The target is the capsid protein of a Mastrevirus.

Target sequence: MSTRGKRIVTYKRDPERQKRQRKKKALGVSTWDDVARLAATPAISLRDRPSLQVAQFTWTQNKVPVVFNPGGTVYLMTMYPFGGSEAQRHANTTMTYKMSIGQEVQLDKAFYASCGMYYMQWWLVYDKASTGTLPATSTIFDTFYQNFPNTWTVARDVCHRFIVKRKWKTILTSNGVDISKPGQICAPAKQRVGVNKFFKKLGVKTEWKNSSTGDIGDIKSGALYLIGAPSHGVVCNVYGRFRVYFKSVGNQ

Starting nanobody, numbered sequentially along the chain: QVQLVESGGALVQPGGSLRLSCAASGFTVYNYEMRWYRQAPGKEREWVAFILRADGYTSYEDSVKGRFTISRDDARNTVYLQMNSLKPEDTAVYYCAKISYKPTEGIPISWGQGTQVTVSS

A model of the two together, with the target as the first chain:
């Protein structure tokens, strides 16, 4: 299957959008603002101006902890359901170019009483031949030294499939003091670390099936993963806000 | 259509054991983080255990660690919670949950209907 045409801009009907339209008509002014906005937008897409769409998501711990286990944890980043919004793909081919990461990385409180230095090893990995199933870290990497994920390299038999786009560390320390309790006075430690990263030129091409979910099962080929593995058998909890910048590409 | 059906809840004596099952349809449990939650009367729903997608790493809330075991059978598309050494404070409705990390505000969670576990003599 392929979507034929030079540019495909599709919008999914949205009840909140209909509600806004009715509200605007009731006010009598917003119809002209909407016409001017639509007239200047890609629906008058005779303007051949490249623009990136943004899919933003937020990880919170207060209802659903986001835990990174010692064996490493894989998260899909290219999650673009078919539809009309900025965060939705408009075609069955997408190119992902950039990613913004704003996160708080916390050593799990079970490890506050330990005195040590730890790290979270991070990767962005391009899976060129995704199969509809998220891979385990042991499928991607040679994980011989479980406690030292900085030593993990892409396993030799899959090095043509998995491309490491970016790799970085977040350093965490603990001095045996529980920083969540009042009255603790001692040497500072980095049990919680704020991280901001912005990546350009990721170059991830995703071919999508003709379904609309945006999940790993909807991907025909080409996925981007964020992978994290804490060192020394510790666990980390992560809050984060991420933006993934992509472009819907017609079948040209 | 995503569907989660819990079963196995019962009335048991303190010190007893139960195994809860969560049969899933409309998705493959291997691809998703699956969790058990519980809600005692008059309390908020709280996390009990999870099993991460793919590699199957498990983690537990402190009060159940060493007594409860989460597992999954990928061939049956089913998640289990083995509960041993049950205490009266384990009395609750137990819920299976599928966790999705989609680009939305908030975290989409798919819930089952729950199964009642009662621990009393």
């Amino acid at each position: 299957m392929s979507t034929r045409g030079k540019r495909i801009v599709t919008y999914k009907r949205d009840p909140e959008r209909q509600k806004r339209q009715r509200k605007k008509k009731a006010l009598g002014v917003s119809t002209w603002d909407d016409v001017a906005r639509l007239a200047a937008t890609p629906a008058i897409s005779l303007r051949d101006r490249p623009s990136l769409q943004v899919a933003q998501f937020t990880w919170t711990q207060n209802k659903v902890p986001v835990v990174f286990n010692p064996g490493g944890t894989v998260y899909l980043m290219t999650m673009y359901p078919f539809g009309g919004s900025e965060a939705q793909r408009h075609a069955n081919t997408t190119m992902t170019y950039k990613m913004s990461i704003g996160q708080e990385v916390q050593l799990d409180k079970a490890f506050y009483a330990s005195c040590g230095m730890y790290y979270m090893q991070w990767w962005l990995v391009y899976d060129k031949a995704s199969t509809g199933t998220l891979p385990a870290t042991s499928t991607i990497f040679d994980t011989f030294y479980q406690n030292f994920p900085n030593t993990w390299t892409v396993a030799r038999d899959v090095c043509h499939r998995f491309i490491v786009k970016r790799k970085w560390k977040t350093i965490l320390t603990s001095n045996g003091v529980d920083i969540s309790k009042p009255g603790q006075i001692c040497a500072p430690a980095k049990q919680r670390v704020g991280v901001n990263k912005f990546f350009k030129k990721l170059g991830v091409k995703t071919e999508w099936k003709n379904s609309s979910t945006g999940d790993i099962g909807d991907i025909k080929s080409g996925a981007l993963y964020l992978i994290g593995a804490p060192s020394h058998g510790v666990v980390c909890n992560v809050y984060g806000r991420f933006r993934v910048y992509f472009k819907s590409v017609g079948n040209q | 259509q995503v569907q989660l059906v819990e079963s196995g809840g019962a009335l048991v004596q303190p010190g007893g054991s139960l195994r809860l099952s969560c049969a899933a349809s409309g998705f493959t449990v291997y691809n998703y983080e699956m969790r058990w939650y519980r809600q005692a009367p008059g309390k908020e729903r709280e996390w009990v255990a999870f099993i991460l997608r793919a590699d199957g790493y498990t983690s537990y809330e402190d009060s159940v660690k060493g007594r409860f075991t989460i597992s999954r059978d990928d061939a049956r598309n089913t998640v289990y919670l083995q509960m041993n050494s049950l205490k009266p404070e384990d009395t609750a409705v137990y819920y299976c949950a599928k966790i999705s990390y989609k680009p939305t505000e908030g975290i989409p969670i798919s819930w089952g209907q729950g199964t009642q576990v009662t621990v009393s003599s």

Nothing here is measured: structures and outcomes alike are computed predictions.

The first trial substitutes L to F at position 52 and Y to L at position 101. With this pair, the binder is predicted to bind the target less avidly. Binder L52, in CDR2, only grazes target V67 and T73, whereas Y101, in CDR3, rests against target W59 and Y75. The variant has no reliable placement, but the loss of a ring between aromatic neighbours is a plausible cause. The starting sequence remains the working design.

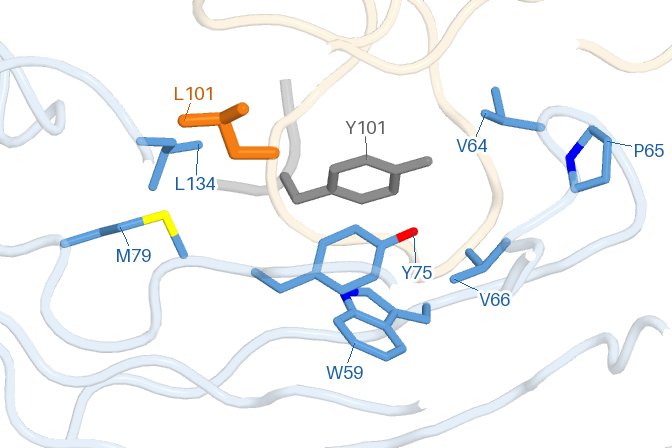
Y to L at position 101, overlaid on the earlier pose, with the old side chain gray, the new one orange and target residues, including W59 and Y75, blue. Only one of the repeated predictions is pictured each time, with dashes for its possible hydrogen bonds; the text goes by what most predictions agree on, which may be fewer bonds.

Under T to D at position 104, the modelled interface becomes much stronger. The binder's threonine only brushes target Q56, F57 and T58. The aspartate hydrogen-bonds to the backbone of target Q56 through both its main chain and its side chain, which probably fastens CDR3 to this strand. Binder N31 loses its packing against target T133, evidently a tolerable cost, and D104 enters the working design.

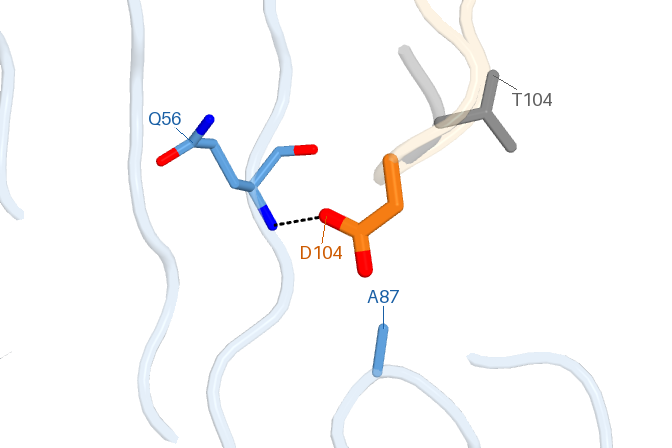
T to D at position 104, with target Q56 and A87.

The next trial pairs R to Y at position 35 with Y to D at position 57. Their effect is to reduce predicted binding sharply. Binder R35 makes only light contact with target V64 and P65 in the working design, while binder Y57 lies against target N69 and P70. A small, charged aspartate would be a poor replacement for a ring resting on proline, though the variant cannot be placed well enough to confirm this. Neither substitution is kept.

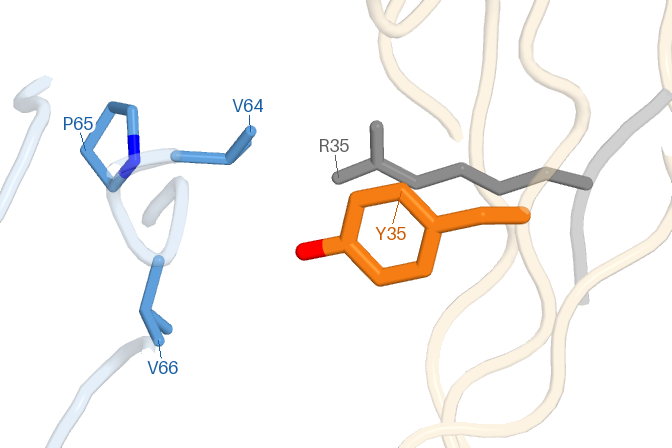
R to Y at position 35, with target V64, P65 and V66.

With L to T at position 52 and Y to L at position 101, the binder is expected to bind far less avidly. In the working design, L52 leans on target N69, and Y101 on target V66 and Y75. Both replacements are smaller, so lost packing may explain why no dependable pose emerges. The working design stands.

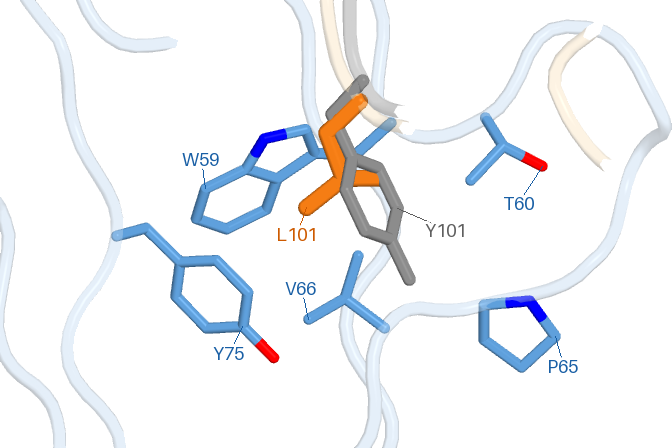
Y to L at position 101, with target W59, V66 and Y75.

Under D to T at position 55 and E to Q at position 105, the computed interface becomes much weaker. Binder D55 merely skims target N69, G71 and G72, and binder E105 has no consistent partner. Each substitution removes a negative charge, but these sparse contacts do not explain the result, and the variant's pose is uncertain. Both are set aside.

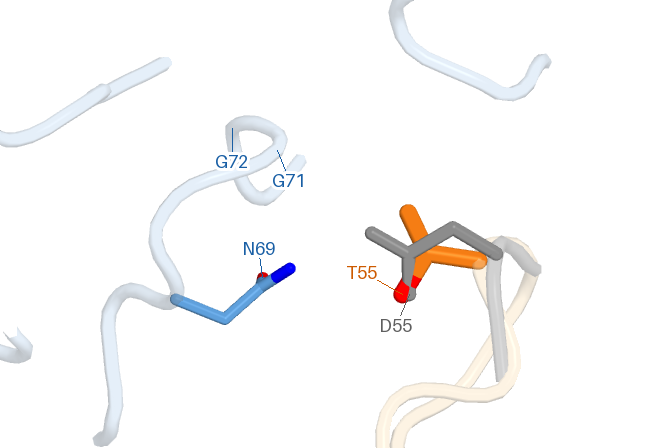
D to T at position 55, overlaid on the earlier pose, with target N69, G71 and G72.

What K to P at position 102 and D to G at position 104 do together is boost predicted binding. Binder residue 102 stays peripheral, grazing target Q56 and M79 as lysine and target F57 and M79 as proline. The glycine keeps the main-chain bond to target Q56 and adds bonds to the backbone and side chain of target T58, while binder E105 gains a salt bridge with target R241. Glycine's flexibility may let the loop follow the strand more closely, although proline could also contribute. Both join the working design.

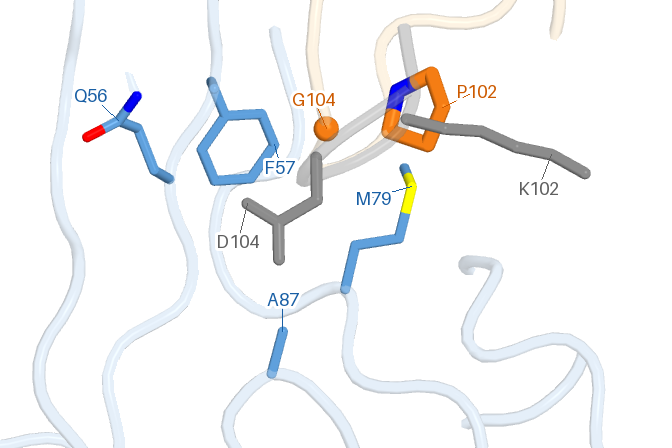
K to P at position 102 and D to G at position 104, with target Q56, F57 and M79.

With N to W at position 31 and I to W at position 99, the binder is predicted to hold the target far less tightly. Binder N31, in CDR1, hydrogen-bonds to the backbone of target G132 and L134 and touches target I216; binder I99 sits against target V64. Tryptophan is unlikely to reproduce the small amide's bonding geometry and could crowd either site. The variant finds no convincing pose and is dropped.

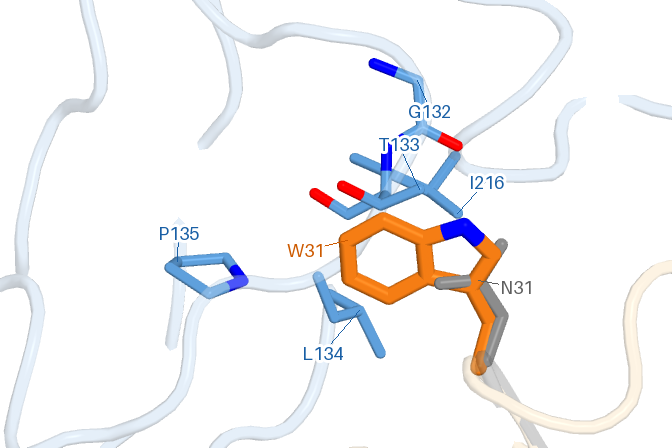
N to W at position 31, overlaid on the earlier pose, with target G132, L134 and I216.

Under Y to L at position 101 and G to D at position 104, the modelled interface weakens greatly. The binder gives up the ring that meets target W59, V66 and Y75, along with the glycine bonded to target Q56 and T58, and its placement becomes unreliable. Since aspartate is accommodated at 104 in an earlier design, suspicion falls mainly on the leucine, though aspartate may suit a loop containing P102 less well. The working design is unchanged.

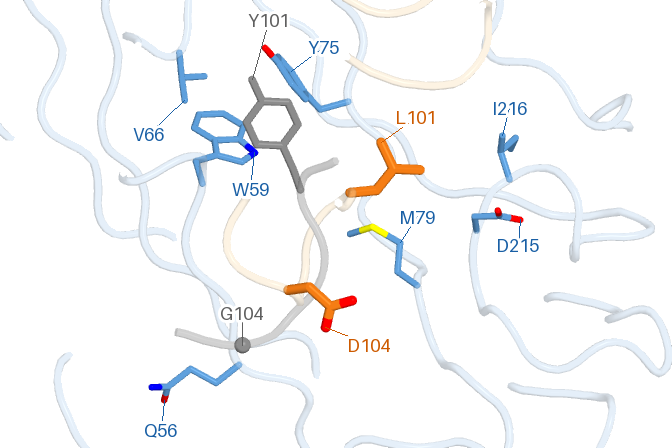
Y to L at position 101 and G to D at position 104, with target Q56, W59, V66 and Y75.

The effect of Y to Q at position 57 and E to H at position 105 is to cut predicted binding steeply. Glutamine lacks the flat face that binder Y57 offers target N69 and P70. Histidine lacks the negative charge of binder E105, which pairs with target R241 and also hydrogen-bonds to target Q56. Either loss could matter, and no trustworthy pose distinguishes them. Neither substitution is retained.

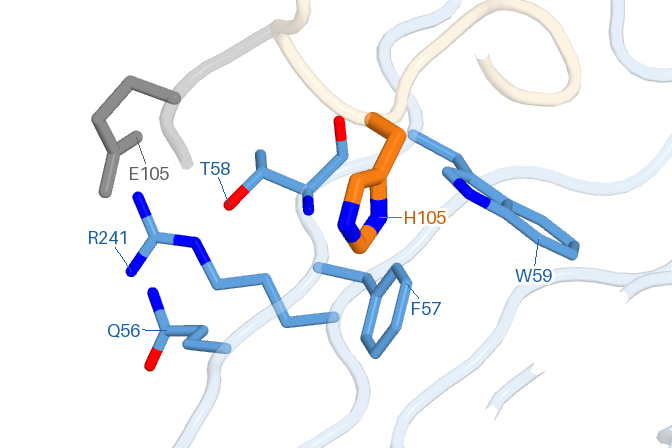
E to H at position 105, overlaid on the earlier pose, with target Q56 and R241.

With E to A at position 105 and I to P at position 109, the binder is expected to bind much less avidly. Alanine gives up the links to target Q56 and R241 for a glancing contact with target F57, and proline loses the isoleucine's hold on target V64. The whole binder shifts: its W47 and F50 reach target V64 and its Y57 reaches target V67, but its Y30 leaves target T133 and its N31 loses the bonds to target G132 and L134. The new packing apparently cannot repay these losses, and the pair is discarded.

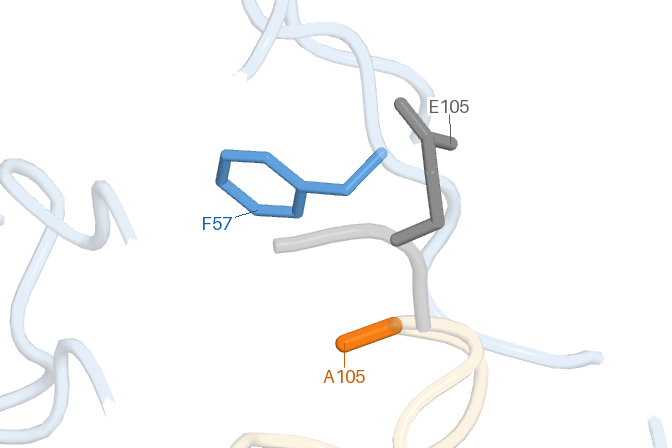
E to A at position 105, with the old binder overlaid on the new pose beside target F57.

Under Y to W at position 30 and I to W at position 107, the predicted interface becomes weaker. Binder W30 preserves the contact with target T133 and adds a hydrogen bond to the backbone of target L134. Binder residue 107 keeps target V64 but exchanges target W59 for Q61. Elsewhere, binder Y57 gains target V235, while binder R35 and R53 lose their bonds to the backbone of target P65 and V74, respectively, and binder I99 parts from target V64. The larger rings seem to gain local contacts at the expense of the overall fit, and neither is carried forward.

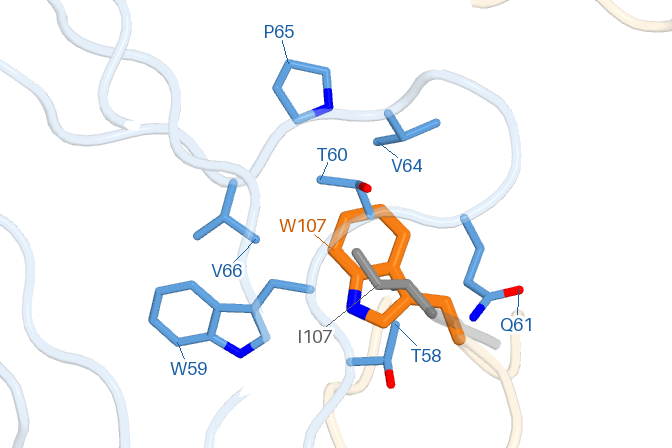
I to W at position 107, with target W59, Q61 and V64.

What F to S at position 50 and I to L at position 109 do is lower computed binding severely. Binder F50 covers target V67, and binder I109 adjoins target V64. Serine removes a broad nonpolar surface, making it a likelier cause than the conservative leucine, but the substitutions are not separated and the new pose is unresolved. The working design keeps F50 and I109.

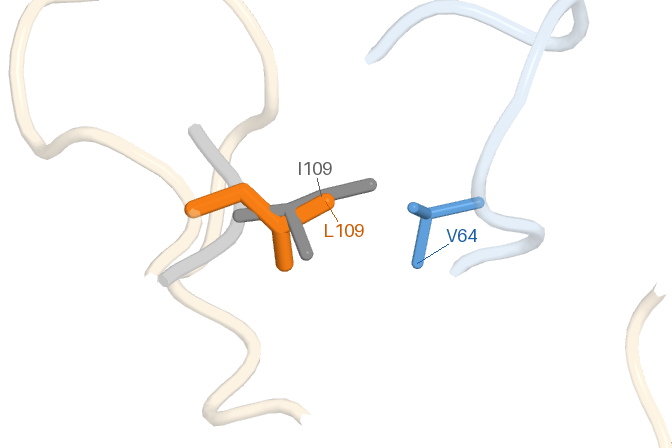
I to L at position 109, overlaid on the earlier pose, with target V64.

With R to W at position 35 and Y to M at position 101, predicted binding is far less avid. Binder R35 donates a hydrogen bond to the backbone of target P65, which a rigid tryptophan may be unable to reach. Methionine is hydrophobic but lacks the ring that binder Y101 sets against target W59, V66 and Y75. The variant has no well-defined pose and goes no further.

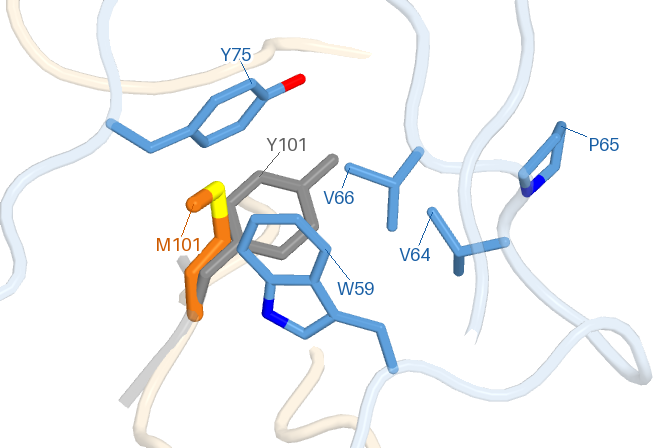
Y to M at position 101, overlaid on the earlier pose, with target W59, V66 and Y75.

Under Y to F at position 101 and I to A at position 107, the interface is expected to become much weaker. Phenylalanine keeps the ring facing target W59, V66 and Y75 and sheds only the hydroxyl, while alanine removes most of the side chain that meets target W59 and V64. With no secure pose, the cause could be the hydroxyl, the isoleucine's bulk or both. The working design retains Y101 and I107.

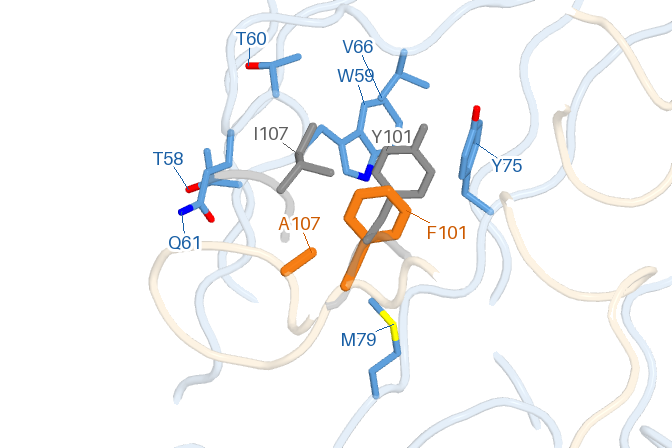
Y to F at position 101 and I to A at position 107, with target W59, V66 and Y75.

Together, Y to F at position 30 and R to N at position 35 greatly reduce modelled binding. Binder Y30 rests on target T133, a contact phenylalanine could in principle preserve. Asparagine is much shorter than arginine and may fall short of the backbone of target P65, although the variant's uncertain placement leaves this a conjecture. Neither substitution is adopted.

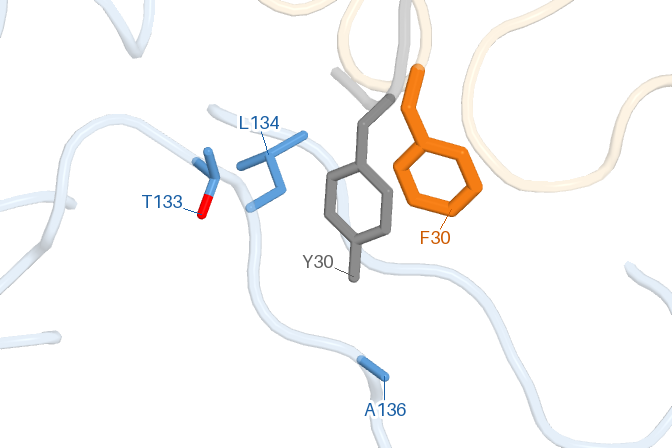
Y to F at position 30, with target T133, L134 and A136.

With E to I at position 33 and I to Y at position 107, the binder is predicted to bind far more weakly. Binder E33 scarcely meets target V64, whereas binder I107 fits against target W59 and V64. No reliable pose results. Tyrosine, like tryptophan, may be too bulky at 107, but removing the charge at 33 could also matter. The working design stays as it is.

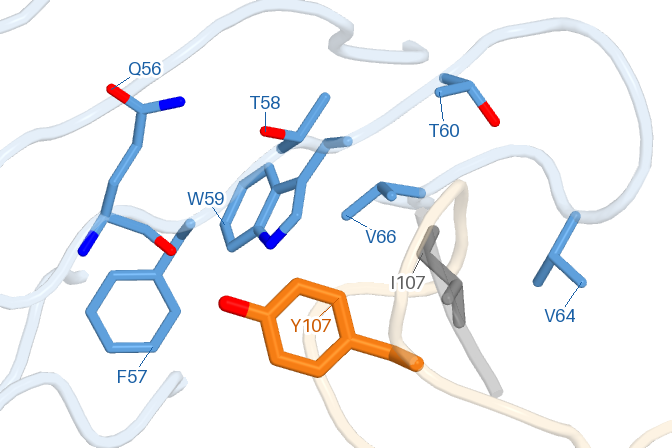
I to Y at position 107, overlaid on the earlier pose, with target W59 and V64.

Under R to Q at position 53 and P to A at position 102, the computed interface becomes much stronger. Glutamine keeps the arginine's hydrogen bond to the backbone of target V74 and its contact with target L134, giving up target Y75. Alanine, like proline, only grazes target F57 and M79. Binder W47 and F50 now settle against target V64 as binder I99 leaves it; binder R35 loses its bond to target P65, and binder G104 its bond to the backbone of target T58. A neutral side chain at 53 or a less constrained CDR3 may allow better seating, but the contacts alone do not explain so large a gain. Both substitutions are kept.

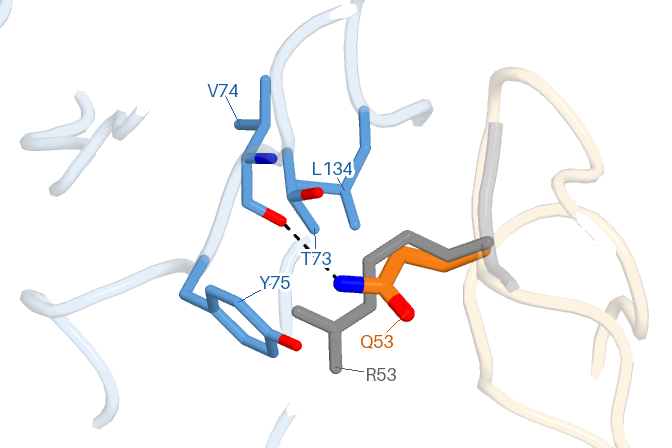
R to Q at position 53, with target T73, V74, Y75 and L134.

This design is the best of the series and is predicted to bind far better than the start. It differs by R to Q at position 53, K to A at position 102 and T to G at position 104.

Final sequence: QVQLVESGGALVQPGGSLRLSCAASGFTVYNYEMRWYRQAPGKEREWVAFILQADGYTSYEDSVKGRFTISRDDARNTVYLQMNSLKPEDTAVYYCAKISYAPGEGIPISWGQGTQVTVSS

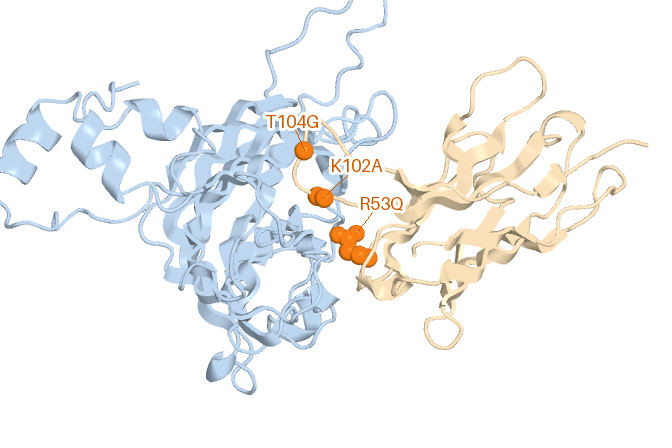
The final complex, with the target pale blue, the binder pale orange and the side chains that differ from the start as orange spheres.

The predictions favor a binder whose CDR3 backbone bonds to the target strand at Q56 and T58. Aspartate at binder position 104 does much better than threonine, and the best combination has glycine there with alanine at 102. Around this anchor they favor nonpolar packing: binder P103 against target A55, F57 and M79, binder Y101 against target W59, V66 and Y75, and a medium-sized isoleucine at 107 against target W59 and Q61.

Outside CDR3, they favor neutral amides that reach exposed target backbone, with binder N31 bonding to target G132 and L134 and binder Q53 to target V74. Binder Y32 and D55 add hydrogen bonds to target D215 and N69, respectively. Aromatic side chains supply much of the remaining contact: binder W47 and F50 over the patch formed by target V64 and V67, binder Y30 on target T133, and binder Y57 on target N69.

The predictions disfavor variants that replace binder Y101, R35 or E105, shrink or enlarge I107, put a bulky ring at 31, or exchange the rings at 50 and 57 for smaller polar groups. Each of these comes with a second substitution, so the warnings are firmest where they recur, above all at Y101.